Scientist: The target is a response regulator transcription factor from Eggerthellaceae, possibly just one domain of it: SRDRRGERDLEARVCLAAARYKLSPREQEVLAIWATGHTGAYIEKQLFISKNTVKTHLNHIYAKTKTANREELLELLEALDEQS

The starting binder is a nanobody, numbered sequentially along its chain: QVQLQESGGGLVQAGGSLRLSCAASGTTLRFKVVGWYRQAPGKERELVAGITSTGTTKYADSVKGRFTISRDNAKNTVYLQMNSLKPEDTAVYYCAVVNLFARPGSPTGFYWGQGTQVTVSS

The two are predicted to dock like this:
């Protein structure tokens, strides 16, 4: 379906971003969920981590990718499509 | 296609042990959060134990100290070792993989196994 194709495209872009910007494995998990549009509270539940820990991971992601918010991060992920 | 195959359930006397297995096919469990859930008749499905790709675990209070979740990457399998079983542990146990890329409200938020029955007699 269209949802599954979008999920696969996002997964590939997140993997590329993690490699290019040297995200830790935990940062990669956080990015995956954050990029789908879920809340920080959902990330807390799914990854078994605190609110403060989620914030720390997001701040590290933003620092490593040189982005300031989710909108900029999503734009970056869209730009990482290496297949033409 | 992602498929989860549960095994290891059955009938056991109180105080006994069982080891449940969840073997994944159609994907690796790399970058996956895997959980064991259980559902007793008339009750809602509840998380029993979970494990992330980095090895972080969580347990329901009712099973702490008795159950251990673990991962074997070489076999693409997650286990639930259940010791000191009690009649209240009787339920259908389900393996689930969290779909980290599913959007909010998506019906594909989890991939579920078929379930395996665990029955603990007194």
């Amino acid at each position: 379906s269209r949802d599954r194709r979008g999920e696969r495209d996002l997964e590939a872009r997140v993997c590329l971003a993690a490699a290019r910007y040297k995200l830790s494995p935990r940062e990669q998990e956080v990015l995956a969920i954050w990029a789908t549009g879920h809340t920080g509270a959902y990330i807390e539940k799914q990854l078994f981590i605190s609110k403060n820990t989620v914030k720390t991971h997001l701040n590290h992601i933003y620092a490593k990718t040189k982005t300031a918010n989710r909108e900029e991060l999503l734009e970056l992920l869209e730009a990482l499509d290496e297949q033409s | 296609q992602v498929q989860l195959q549960e095994s290891g359930g059955g009938l056991v006397q109180a105080g006994g042990s069982l080891r449940l297995s969840c073997a994944a096919s159609g994907t690796t469990l790399r970058f996956k959060v895997v959980g064991w859930y259980r559902q007793a008749p008339g009750k809602e499905r509840e998380l029993v134990a979970g494990i992330t790709s980095t090895g972080t675990t969580k347990y329901a209070d009712s099973v702490k100290g008795r159950f251990t979740i673990s991962r074997d990457n070489a076999k693409n399998t997650v286990y639930l070792q259940m010791n000191s079983l009690k009649p209240e542990d009787t339920a259908v146990y389900y393996c689930a993989v969290v779909n980290l890329f599913a959007r909010p409200g998506s019906p594909t938020g989890f991939y579920w196994g078929q379930g395996t029955q665990v029955t603990v007699s007194s």

How does it sit?

Colleague: Every structure and outcome here is computed, with no binding measurements behind it. The binder's CDR2 lies against target residues P25, R26, E29, L47 and F48. Its CDR3 spreads across helices bearing E7, L10, V14, A32 and I33, and reaches the loop at G37 and H38.

Scientist: In CDR3, the binder's P104 rests against that G37 and H38 loop. Is binding predicted to be better with P104→R?

Colleague: No, worse. Arginine makes a backbone hydrogen bond to H38 but leaves G37, and the binder's F101 loses touch with target E7. Proline's rigidity may help hold CDR3 in shape.

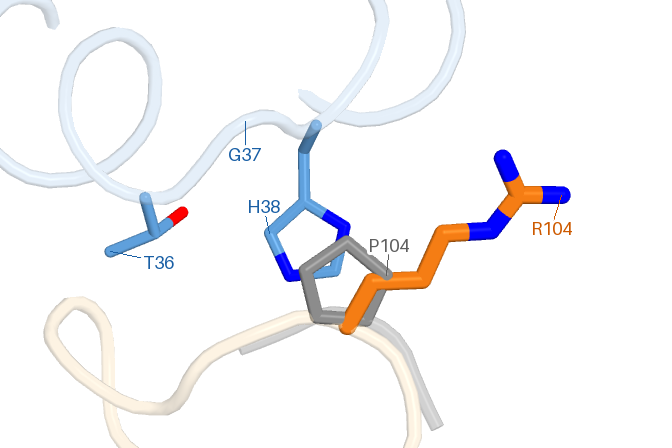
P104→R beside target T36, G37 and H38, with the old side chain gray, the new one orange and target residues blue. Throughout, dashed lines are the polar contacts of just the one model drawn; some don't hold up in repeat predictions, and the text doesn't count them.

Scientist: S53 in CDR2 hydrogen-bonds to target E29 through backbone and side chain. What is the predicted effect of S53→R?

Colleague: Decline, and a steep one. The mutant has no reliable placement on the target. Arginine could pair with glutamate in principle, but probably cannot fit where serine does.

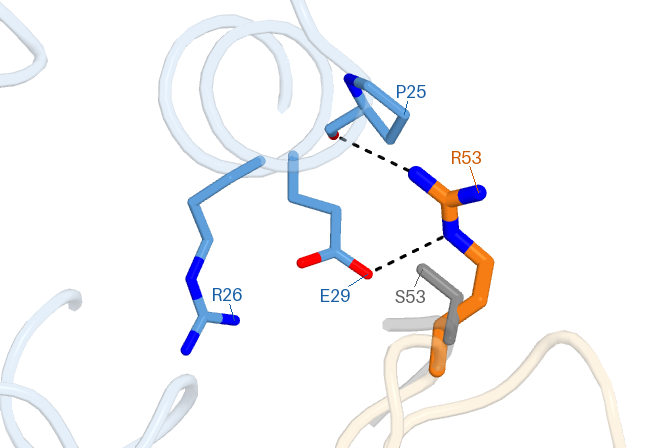
S53→R with target P25, R26 and E29.

Scientist: The binder's K58 leans on target F48, and its V98 on Q46. K58→Y/V98→I: good idea or bad idea for binding?

Colleague: Bad idea; predicted binding drops sharply, and the docking becomes uncertain. Added bulk may crowd the interface, but the blame could lie with either edit.

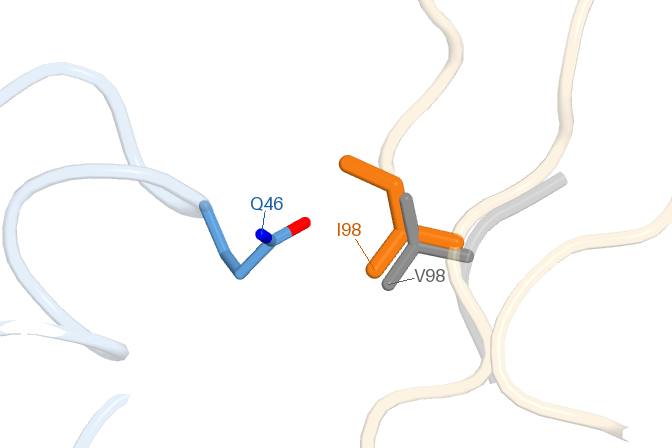
V98→I with target Q46.

Scientist: T52 in CDR2 nestles against target L47 and F48. Should we expect T52→S to bind worse than the current lead?

Colleague: Yes, far worse, with no trustworthy complex. Serine keeps the hydroxyl and drops only a methyl, which suggests that methyl fills an important space by the hydrophobic pair.

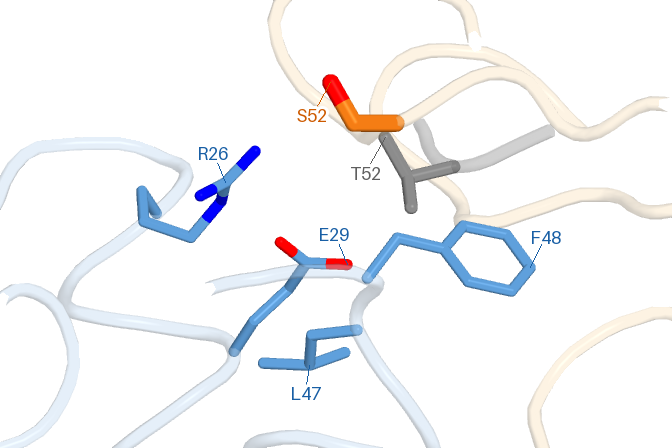
T52→S with target R26, E29, L47 and F48.

Scientist: V33 in CDR1 also touches target F48. Would V33→T hurt the modelled grip?

Colleague: Yes, it would weaken it. Threonine hydrogen-bonds to target R26 and E29 and meets L47 and F48, while other binder residues pick up contacts too. Those gains don't explain the decline, though burying a hydroxyl can cost more than its bonds repay.

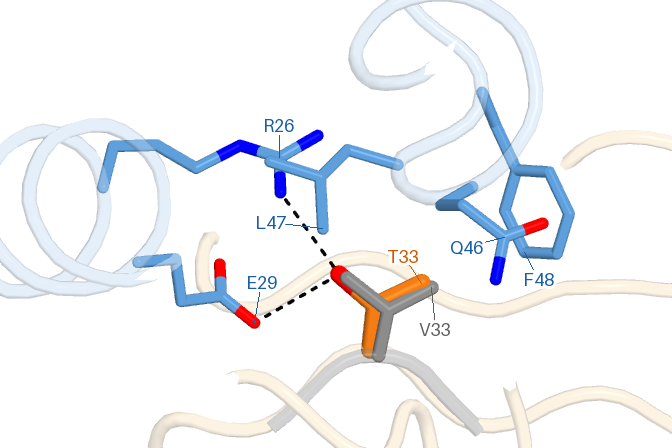
V33→T with target R26, E29, Q46, L47 and F48, the old binder laid onto the new pose.

Scientist: Back to the binder's K58, against target F48. Would K58→R be worth keeping for binding?

Colleague: Not especially; predicted binding barely changes. Arginine still lies against F48, although binder F101 loses its E7 contact. Either long, positive side chain seems to serve.

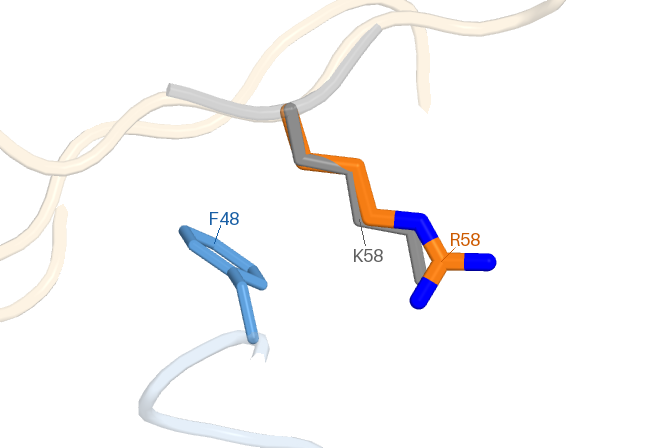
K58→R with target F48.

Scientist: The binder's T56 hydrogen-bonds to target R26, and P104 sits at G37 and H38. Is binding expected to improve with T56→M/P104→T?

Colleague: No, it gets much worse, and no convincing arrangement emerges. Methionine cannot replace the hydroxyl and threonine lacks proline's ring, but their effects can't be separated.

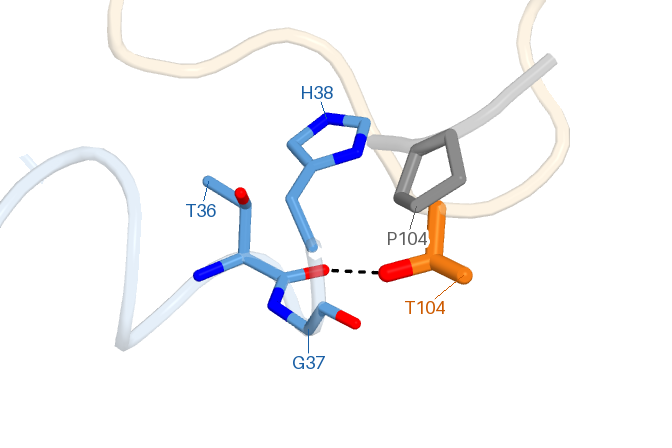
P104→T with target T36, G37 and H38.

Scientist: T108 in CDR3 hydrogen-bonds to target E7, while T52 meets L47 and F48. A verdict on the computed effect of T52→S/T108→I?

Colleague: Decline. It is large, and the binder's position is unresolved. T52→S did that alone, so this says little about isoleucine at 108.

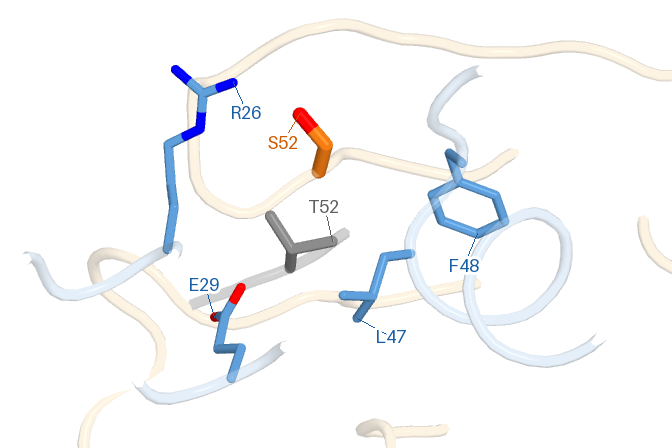
T52→S with target R26, E29, L47 and F48.

Scientist: Take the binder's T56 again, with its bond to target R26. Is T56→S a good or bad idea?

Colleague: Neither, really. Predicted binding holds steady. Serine only grazes R26 and F48, so that hydrogen bond appears dispensable.

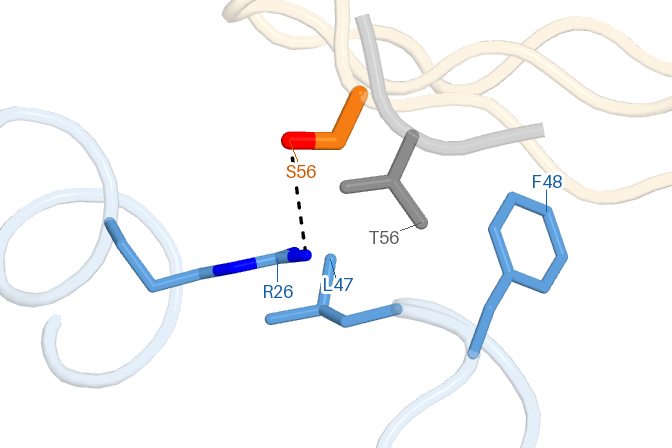
T56→S with target R26, L47 and F48.

Scientist: T54 in CDR2 touches target P25, and N99 in CDR3 hydrogen-bonds to E7. Should T54→Y/N99→S bind worse than the current lead?

Colleague: No, it is predicted to bind better, and becomes the current lead. Tyrosine covers P25 and E29 and adds a backbone hydrogen bond to E29, while serine keeps the E7 bond. Binder L100 also reaches target A32, and P104 reaches T36. Both loops may seat more snugly, but neither edit can claim the credit alone.

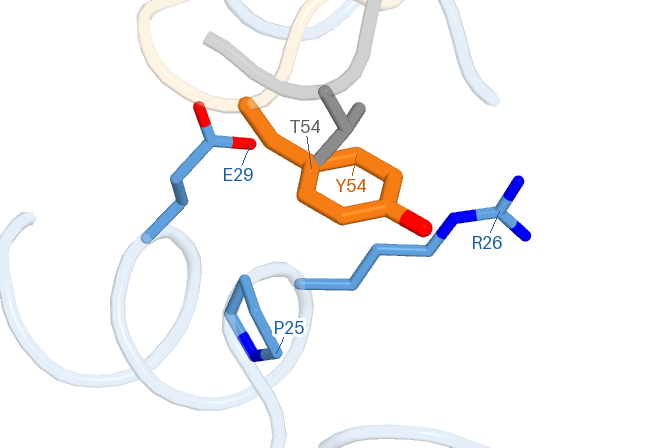
T54→Y with target P25, R26 and E29.

Scientist: So the binder's Y54 now lies over target P25 and E29. Would Y54→Q hurt its grip?

Colleague: Yes, the prediction is much weaker binding. Glutamine keeps the same contacts, backbone bond included, so they don't account for it. Perhaps a flexible, polar side chain is a poor cover for proline's nonpolar ring.

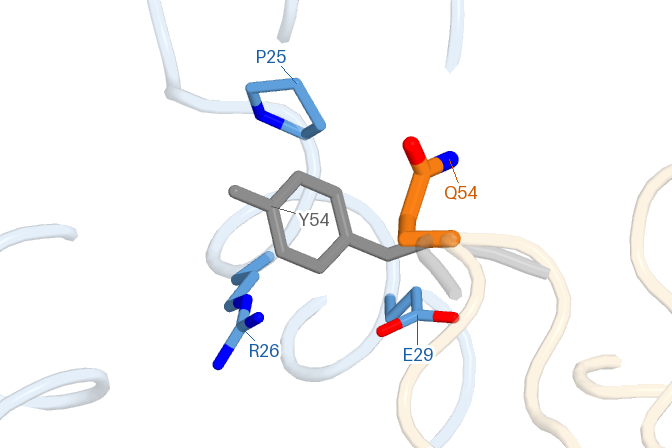
Y54→Q with target P25, R26 and E29.

Scientist: In CDR3, L100 touches target E29, A32 and I33, and F101 touches E7, L10, E11, V14 and A32. Would L100→S/F101→W be worth adopting?

Colleague: No, predicted binding falls steeply, and the mutant has no dependable binding mode. Shrinking one hydrophobic side chain while enlarging its neighbor plausibly spoils the fit, though either could be responsible.

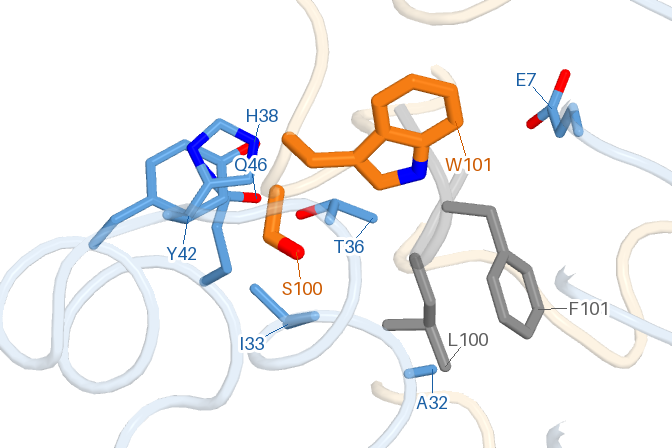
L100→S/F101→W laid onto the earlier design's pose, with target E7, A32, I33, T36, H38, Y42 and Q46.

Scientist: Returning to binder Y54, over target P25 and E29, is binding predicted to be better with Y54→V?

Colleague: Yes, better, and this is now the current lead. Valine keeps those contacts and the backbone bond, and also touches R26. Evidently a ring isn't required. With valine ahead of tyrosine and glutamine well behind, a compact nonpolar group seems to suit this spot.

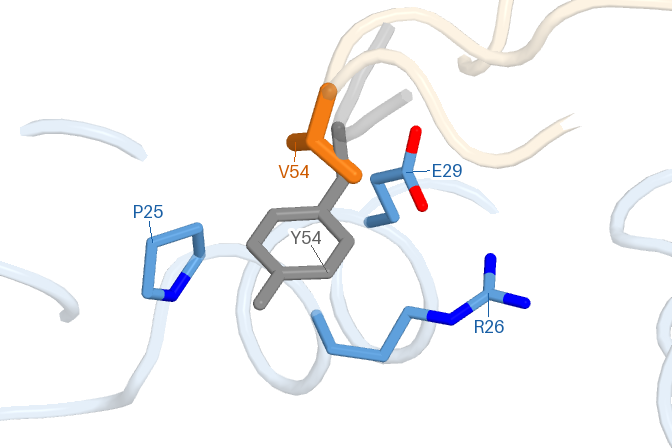
Y54→V with target P25, R26 and E29.

Scientist: The binder's L100 sits against target E29, A32 and I33. What is forecast for L100→R?

Colleague: Decline, a severe one, leaving no credible docked structure. Despite the nearby glutamate, a long, charged side chain probably sits badly on A32 and I33.

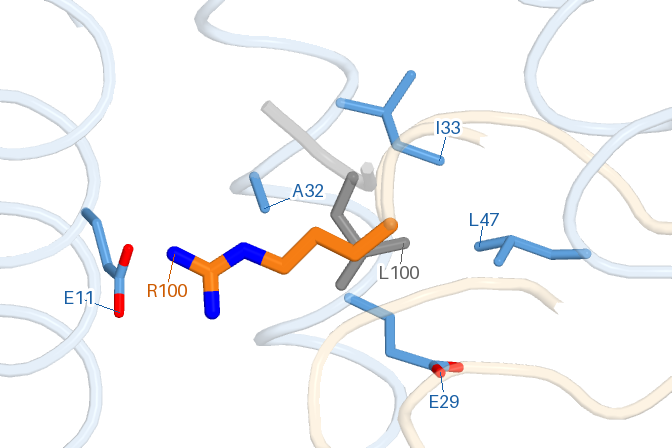
L100→R laid onto the earlier design's pose, with target E11, E29, A32, I33 and L47.

Scientist: I51 in CDR2 only brushes target F48. I51→M: good idea or bad?

Colleague: Good idea; predicted affinity rises, making this the current lead. Methionine is just as marginal against F48, so the contacts offer no explanation. It might subtly adjust how CDR2 is supported.

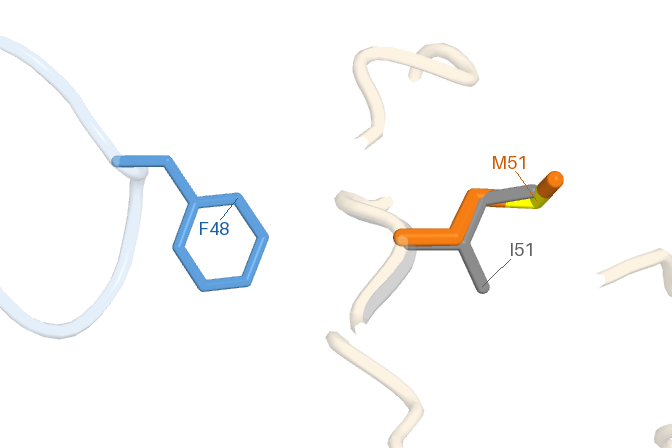
I51→M with target F48.

Scientist: Consider binder L100 again, at target E29, A32 and I33. Should L100→F bind worse than the current lead?

Colleague: Yes, far worse in the prediction. Phenylalanine keeps those neighbors and adds L47. Binder F31 gains target Q28, and T56 bonds to R26 and meets F48, but P104 loses T36 and G37. The larger ring may shift the binder and lift CDR3 from that loop.

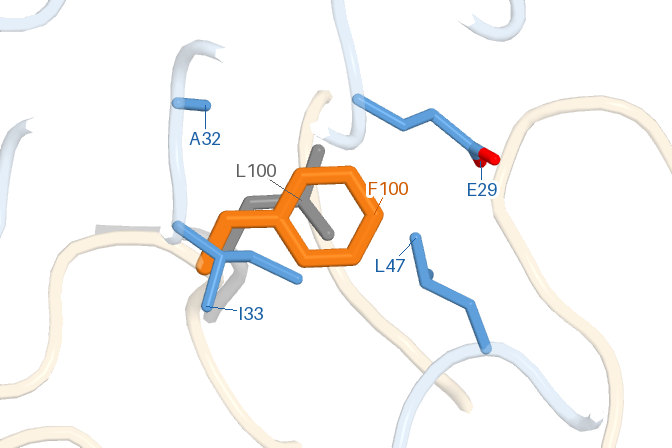
L100→F with target E29, A32, I33 and L47.

Scientist: Which design comes out best overall?

Colleague: The one carrying I51→M/T54→V/N99→S. It has a confidently modelled interface and is predicted to bind far better than the start: QVQLQESGGGLVQAGGSLRLSCAASGTTLRFKVVGWYRQAPGKERELVAGMTSVGTTKYADSVKGRFTISRDNAKNTVYLQMNSLKPEDTAVYYCAVVSLFARPGSPTGFYWGQGTQVTVSS

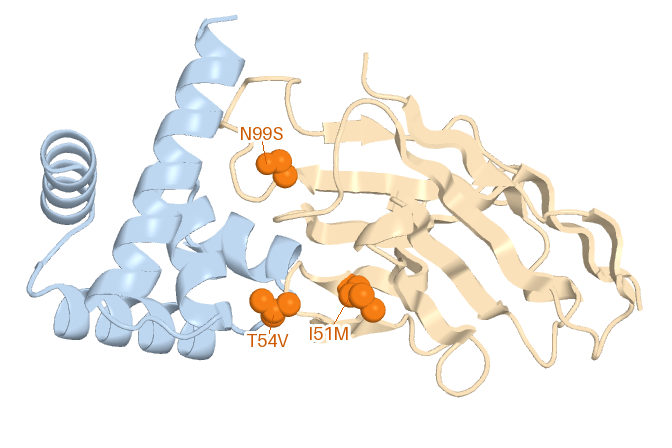
The whole final complex, with the target pale blue, the binder pale orange and side chains that differ from the start as orange spheres.

Scientist: What does this target want from a binder?

Colleague: The predictions favor a close fit in both CDR2 and CDR3. In CDR2, keep T52 against target L47 and F48, a small hydrogen-bonding serine at 53 for E29, and compact, nonpolar valine at 54 over P25. Methionine is preferred to isoleucine at 51, while 56 tolerates serine and 58 takes lysine or arginine.

In CDR3, they favor leucine at 100 against target A32 and I33, and proline at 104 by the H38 loop. F101 spans the L10 and V14 patch and S99 bonds to E7, though neither was tested alone.

Avoid arginine at binder positions 53, 100 and 104, serine at 52, glutamine at 54, phenylalanine at 100 and threonine for V33. Extra contacts alone are a poor guide: the mutants at 33 and 100 that gained them still lost predicted binding.